Nanobody substitutions against photosystem II protein Psb28

The surface this nanobody covers on Psb28, a photosystem II reaction center protein from Cyanophora paradoxa, is made of two strands, their adjoining loops and one face of a helix. It offers backbone hydrogen-bonding groups and hydrophobic side chains, with charged residues among them.

Target sequence: MAKIQFIQGVDEEAIPDVKLSRSQDGANGIAKFYFDKPTVFDVYQGEITGLYLIDEEGELSTRTVYAKFINGKPQSIEASYIMNNREEWERFIRFMERYAKQNDLSFTKAKN

Starting nanobody: QVQLVESGGGLVQAGGSLRLSCAASGRTFGILIMGWYRQAPGKQRELVAAIFGDTITNYGDFVKGRFTISRGNAKNTVYLQMNSLSVEDTAVYYCAADTGDVTIGPDKEDIELDYWGQGTQVTVSS

Predicted complex (target, then binder):
């Protein structure tokens, strides 16, 4: 079962938009996560410093995580996951496919 | 930098099935999306199906359930299995691919792909 957490052990219920970019040679990639009104804010008031992607193969993580506030109240989280080689890209894609399948996700590609 | 070659089109009777194939060549590591569009005479080109990775799919509203897109793991090849065909499915079917950024999420929005094949004719007779 694939799940996303900001606090280990606490599943995040909000579904992010995930923007994926890959270099032309396939050697590098980045996934940018955008969570609107993530449910972690209902149970935690402190600083969010990590994103954890968990499936049957284990855990992937990043510390590049930023919460955004309006009027002192948290509104959103943005996170970046960097892939430095083809194996990391393929591992991330297996997580993403599992997560997308269980949450019935699709994808978009905008003009320009 | 990317070339797409379709195969598998032809004439089929209503209620029948047909399988289209498309192979990509060139700089294929940058291809994140492959898919199929169609265009009937006098109509706008429309999305039939698109796929990211092996499993994340986007289908046009009119084809959900009847058509299945799939992708070969070791090759930049995409397939379209077309079942329960009707006369309204008669069109030129184009393979397409894209190398730009992709957003995965809950929403189903417009998909525009940059690379296109020559197209293959599918004709469904009554």
């Amino acid at each position: 079962m694939a799940k996303i957490q900001f606090i280990q052990g606490v599943d995040e219920e909000a579904i992010p938009d995930v923007k994926l970019s890959r270099s032309q040679d396939g050697a590098n990639g980045i996934a940018k996560f955008y969570f609107d009104k993530p449910t972690v804010f209902d149970v935690y008031q402190g600083e969010i410093t990590g994103l954890y992607l968990i499936d049957e193969e284990g855990e992937l993580s990043t510390r590049t995580v930023y919460a955004k506030f309006i009027n002192g109240k948290p509104q959103s989280i943005e996170a970046s996951y960097i892939m430095n080689n083809r194996e990391e890209w393929e591992r991330f894609i297996r997580f993403m496919e599992r997560y997308a399948k269980q949450n019935d996700l699709s994808f978009t590609k905008a003009k320009n | 930098q990317v070339q797409l070659v379709e195969s598998g089109g032809g004439l089929v009777q209503a209620g029948g099935s047909l399988r289209l194939s498309c192979a990509a060549s060139g700089r294929t590591f940058g291809i994140l999306i492959m898919g199929w569009y169609r265009q009937a005479p006098g109509k706008q080109r429309e999305l039939v199906a698109a796929i990211f990775g092996d499993t994340i799919t986007n289908y046009g509203d009119f084809v959900k359930g009847r058509f299945t897109i799939s992708r070969g793991n070791a090759k930049n090849t995409v397939y379209l299995q077309m079942n329960s065909l009707s006369v309204e499915d008669t069109a030129v079917y184009y393979c397409a691919a894209d190398t730009g950024d992709v957003t995965i999420g809950p929403d189903k929005e417009d998909i525009e792909l940059d690379y296109w094949g020559q197209g293959t004719q599918v004709t469904v007779s009554s």

All structures and binding outcomes here are a model's predictions, and none comes from an experiment. Residues are numbered sequentially along each chain, not by an antibody scheme.

At the start, binder residues 102 to 105 in CDR3 make backbone hydrogen bonds to both target strands, at Val18 and Leu20 on one and Ser106 and Thr108 on the other. CDR2 meets the target's Phe107 and the helix around Glu97, while CDR1 reaches its Arg22, Asp25 and Trp89.

G105S, in CDR3, leaves the prediction about level with the starting design. Like the glycine, serine bonds through its backbone to target Ser106, and it adds packing against target Asp17. There appears to be room for a small side chain but little to gain from one, and the substitution is dropped.

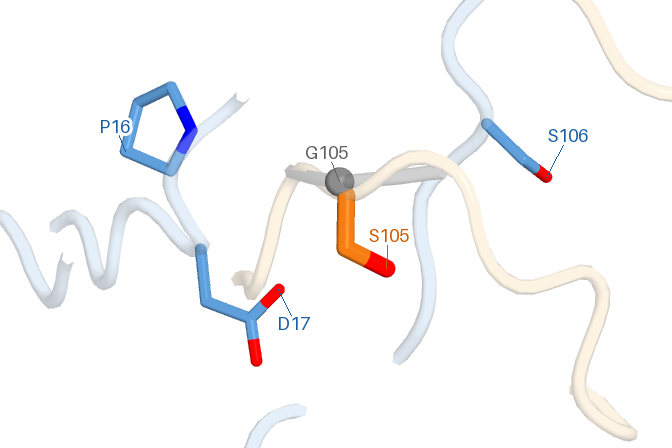
G105S beside target Pro16, Asp17 and Ser106, with the old residue in gray, the new side chain in orange and target residues in blue. These views use one predicted model apiece and draw its polar contacts as dashes; the description keeps to bonds found in a majority of the models.

D54G/T55I, in CDR2, also matches the starting design in silico. Glycine removes a negative charge close to target Glu97 and keeps the backbone hydrogen bond to it. Isoleucine gives up the threonine's hydrogen bonds to Glu97, packing instead against that residue and target Lys101. Relieved repulsion and lost bonds may offset each other, though the pair does not separate these effects. Neither substitution is kept.

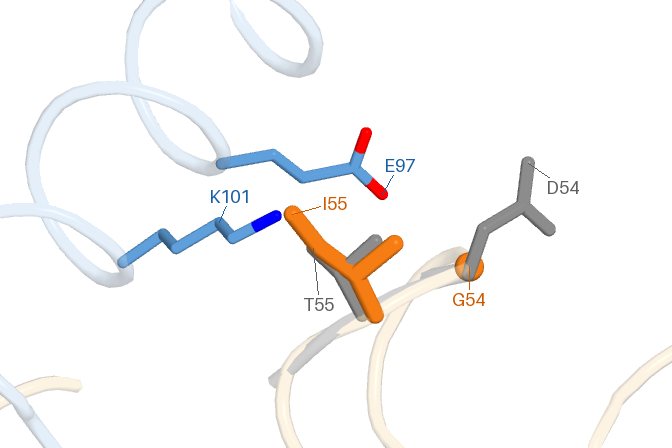
D54G/T55I with target Glu97 and Lys101.

F52L outperforms the starting design in silico. In CDR2, Phe52 touches target Leu20, Ile93 and Phe107, whereas leucine retains only Phe107. Elsewhere, binder Val102 gains packing against target Leu20, Thr55 against Glu97, and Pro106 against Leu105. A smaller hydrophobic side chain may let the surrounding loops settle more closely, which would explain how a residue can help while touching less. This becomes the best design so far.

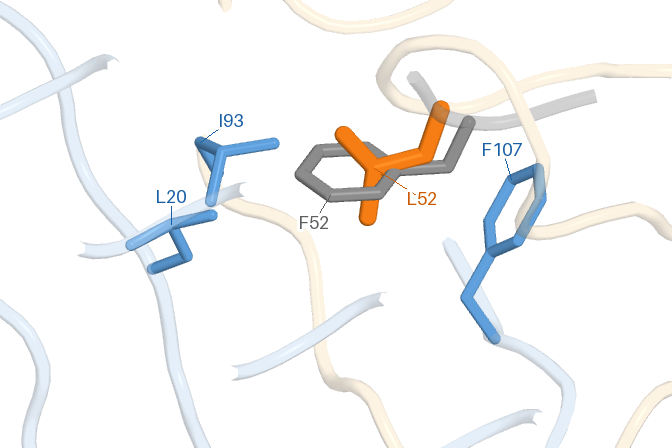
F52L among target Leu20, Ile93 and Phe107.

Adding I56L is expected to leave affinity essentially unchanged. Both isomers contact target Ala100 and Phe107, but leucine trades Glu97 and Ser106 for Lys101. This spot between helix and strand seems to accept either branching pattern, and the binder keeps Ile56.

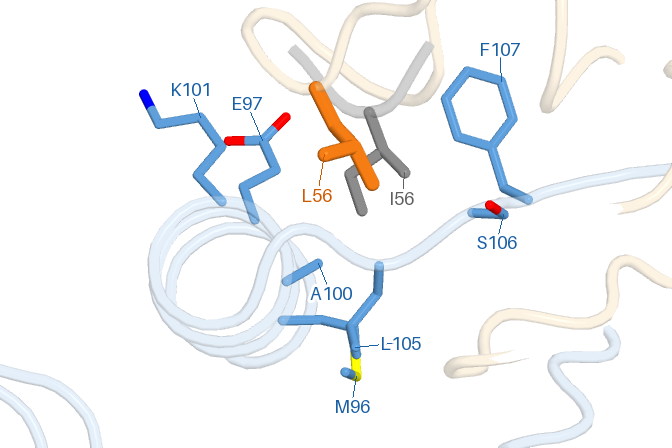
I56L near target Glu97, Ala100, Lys101, Ser106 and Phe107.

F29S/D54S/D107E comes out even with the F52L design in the prediction. Binder Ser29 still touches target Asp25 but lacks the backbone hydrogen bond that Phe29 makes to target Arg22. Ser54 removes the charge beside target Glu97 while preserving the backbone bond, and Glu107 only grazes the target strand where the aspartate rested against Thr108. Any benefit from removing the repulsion is either small or masked, and the set is left behind.

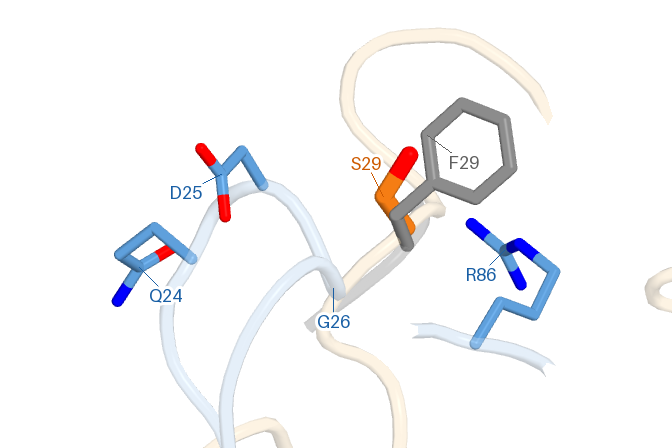
F29S with target Gln24, Asp25, Gly26 and Arg86.

L32E/V102W/D107Q is expected to reduce affinity sharply. Binder Leu32 lies against target Arg22 and Trp89, while glutamate forms a salt bridge with the arginine and leaves the tryptophan. Binder Trp102 keeps the valine's backbone bond and packing with target Leu20, but contacts Trp89 in place of Phe107. Binder Gln107 hardly reaches the target, and Thr55 loses its backbone bond to target Glu97. Extra charge and bulk near a hydrophobic patch are plausible causes, although no single substitution can be blamed. The F52L design stays.

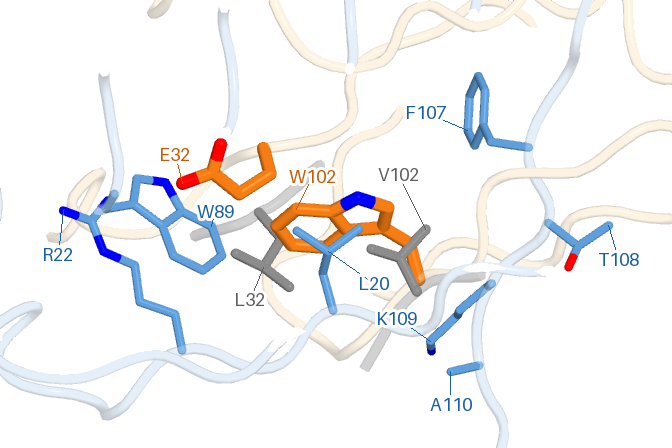
L32E and V102W with target Leu20, Arg22, Trp89 and Phe107.

With F29L alone, the prediction hardly moves. Leucine reproduces both the backbone hydrogen bond to target Arg22 and the packing against Asp25, suggesting that this CDR1 position has no need of an aromatic ring. The best design so far is unchanged.

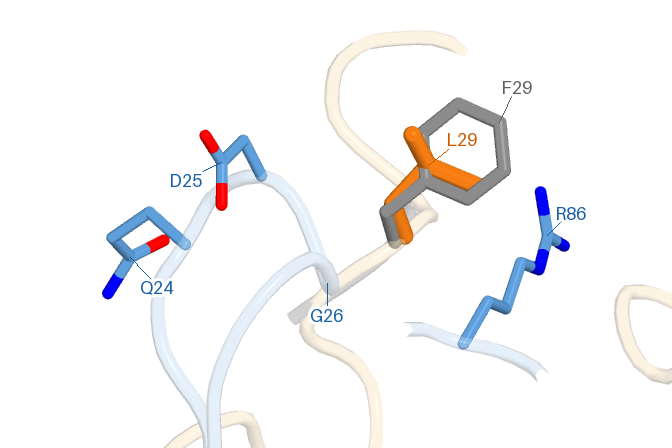
F29L beside target Gln24, Asp25, Gly26 and Arg86.

A50W/E112I falls far behind in the prediction. Tryptophan contacts target Phe107, as the alanine does, but Ile112 loses the glutamate's backbone hydrogen bond to target Lys109 and scarcely meets that residue. The whole binder shifts, and its Ile33 comes away from both Phe107 and Lys109. A large ring in a space suited to alanine may push the binder out of place, though the substitution at 112 could also contribute. Both are discarded.

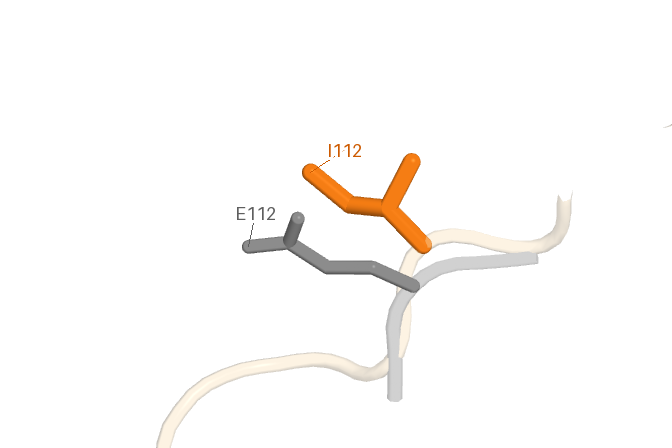
E112I, with the old binder superimposed on the new pose and no target residue near enough to draw.

T103I/I111M comes out slightly ahead of the F52L design in the prediction. Binder Ile103 retains the threonine's backbone bond to target Thr108 and its contact with Asp17, and also reaches Lys19 and Ala110. Met111 lies against target Phe107 and Thr108, as the isoleucine did. Binder Asp101 gains a backbone bond to target Ala110, while Thr57 loses one to Ser106. Added nonpolar contact across the two strands may help, but neither substitution is tested alone. Both are carried forward in the best design so far.

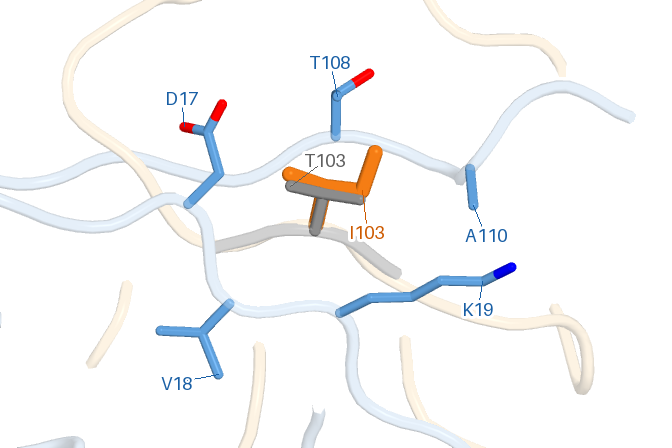
T103I among target Asp17, Val18, Lys19, Thr108 and Ala110.

M111F makes no appreciable difference in silico. The ring keeps the methionine's contacts with target Phe107 and Thr108 and adds Lys109, while binder Asp101 loses its salt bridge to target Lys19. Position 111 appears to tolerate several hydrophobic shapes, and methionine stays.

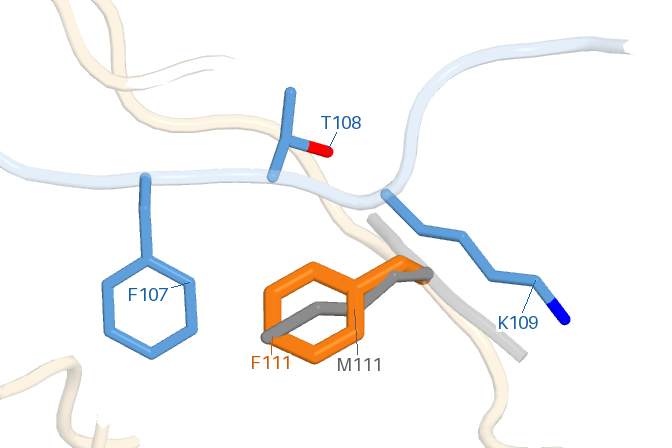
M111F against target Phe107, Thr108 and Lys109.

I103T/G105S performs about as well in silico as the best design so far. Restoring threonine loses packing against target Asp17, Lys19 and Ala110, yet positions 103 and 105 keep their backbone bonds to target Thr108 and Ser106. This cautions against crediting Ile103 alone for the earlier gain, and suggests that backbone pairing matters more here than the side chains. The binder retains Ile103 and Gly105.

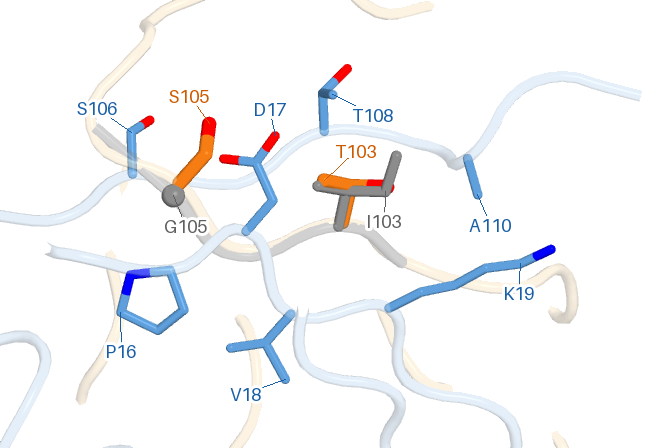
I103T/G105S with target Asp17, Lys19, Ser106, Thr108 and Ala110.

D98L is expected neither to enhance nor to reduce affinity. Leucine keeps the aspartate's packing against target Lys109 but cannot form its salt bridge. The charge pair seems dispensable, perhaps because its attraction is largely offset by the cost of shedding water. Asp98 remains in the binder.

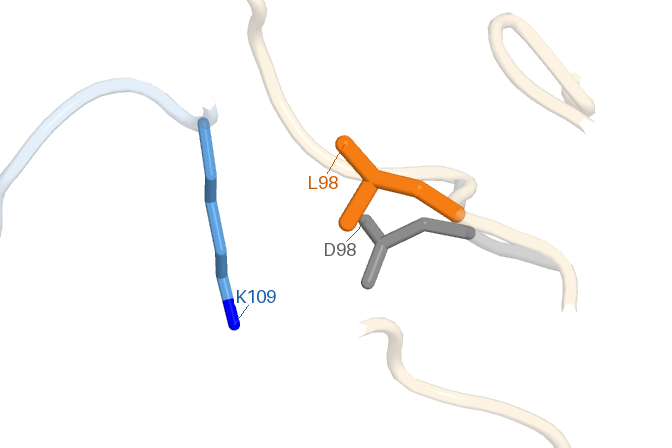
D98L next to target Lys109.

F29L/G30S/D54S slightly outperforms the best design so far in silico. Binder Leu29 keeps the contact with target Asp25 and makes a backbone bond to Arg22, which Phe29 lacks in this background. Ser30 rests against target Gln24, which the glycine only brushed. Ser54 holds the backbone bond to target Glu97 without placing a like charge beside it. Earlier, F29L alone and the combinations that removed Asp54 changed little, so the gain may come from Ser30 or from the three acting together. All three are kept.

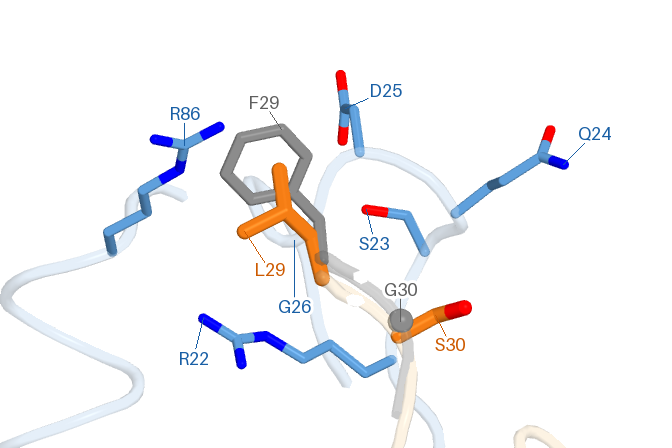
F29L and G30S along target Arg22, Ser23, Gln24 and Asp25.

I104L/L113W underperforms that updated design in silico. Binder Leu104 preserves the backbone bond to target Val18, but its packing moves from Met96 and Leu105 to Val18 and Leu20. Trp113 finds no stable contact, where leucine had a marginal one with target Lys109. CDR1 contacts also rearrange, with Leu29 losing target Arg22 and Asp25. Isoleucine's shape may be better at reaching the helix, although an indirect effect of the tryptophan cannot be excluded. Neither substitution is adopted.

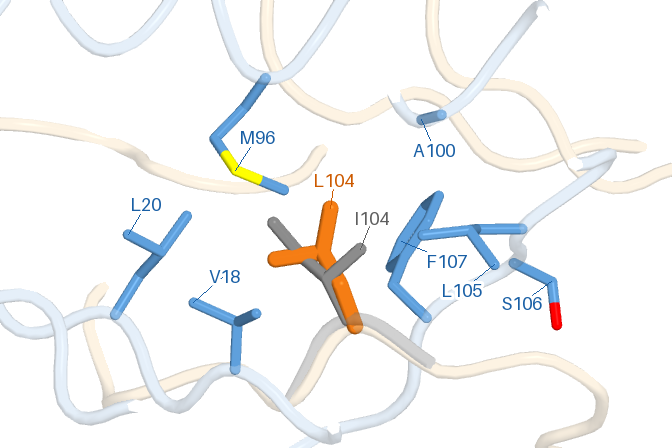
I104L among target Val18, Leu20, Met96 and Leu105.

The best design overall is F29L/G30S/F52L/D54S/T103I/I111M. It comes out far ahead of the starting nanobody in the prediction, and its interface is modelled with confidence.

Final nanobody: QVQLVESGGGLVQAGGSLRLSCAASGRTLSILIMGWYRQAPGKQRELVAAILGSTITNYGDFVKGRFTISRGNAKNTVYLQMNSLSVEDTAVYYCAADTGDVIIGPDKEDMELDYWGQGTQVTVSS

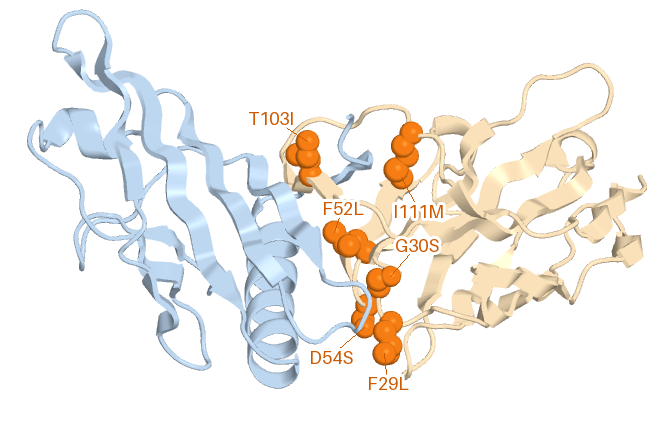
The final complex, with the target in pale blue, the binder in pale orange and side chains that differ from the start as orange spheres.

Against this surface, the predictions favor a CDR3 whose residues 102 to 105 pair through their backbone with both target strands. In the favored arrangement, binder Val102 meets target Phe107, Ile104 reaches Met96 and Leu105, and Asp101 makes polar contacts with Lys19 and Ser21. Target Phe107 is the hydrophobic center, also contacted by the binder's Ile33, Ala50, Leu52, Ile56 and Met111. Small or medium nonpolar side chains suit it, and leucine in place of phenylalanine at 52 is the only gain traced to a single substitution.

Around that center, the predictions mildly favor binder Leu29, Ser30 and Ser54 as a set, and Ile103 with Met111 as a pair. Positions 56 and 111 accept other hydrophobic shapes, 105 accepts serine, and 98 need not be charged. They disfavor tryptophan at 50 or 102, glutamate at 32, isoleucine at 112 and leucine at 104 with tryptophan at 113, with the caveat that each of these appears only in combination.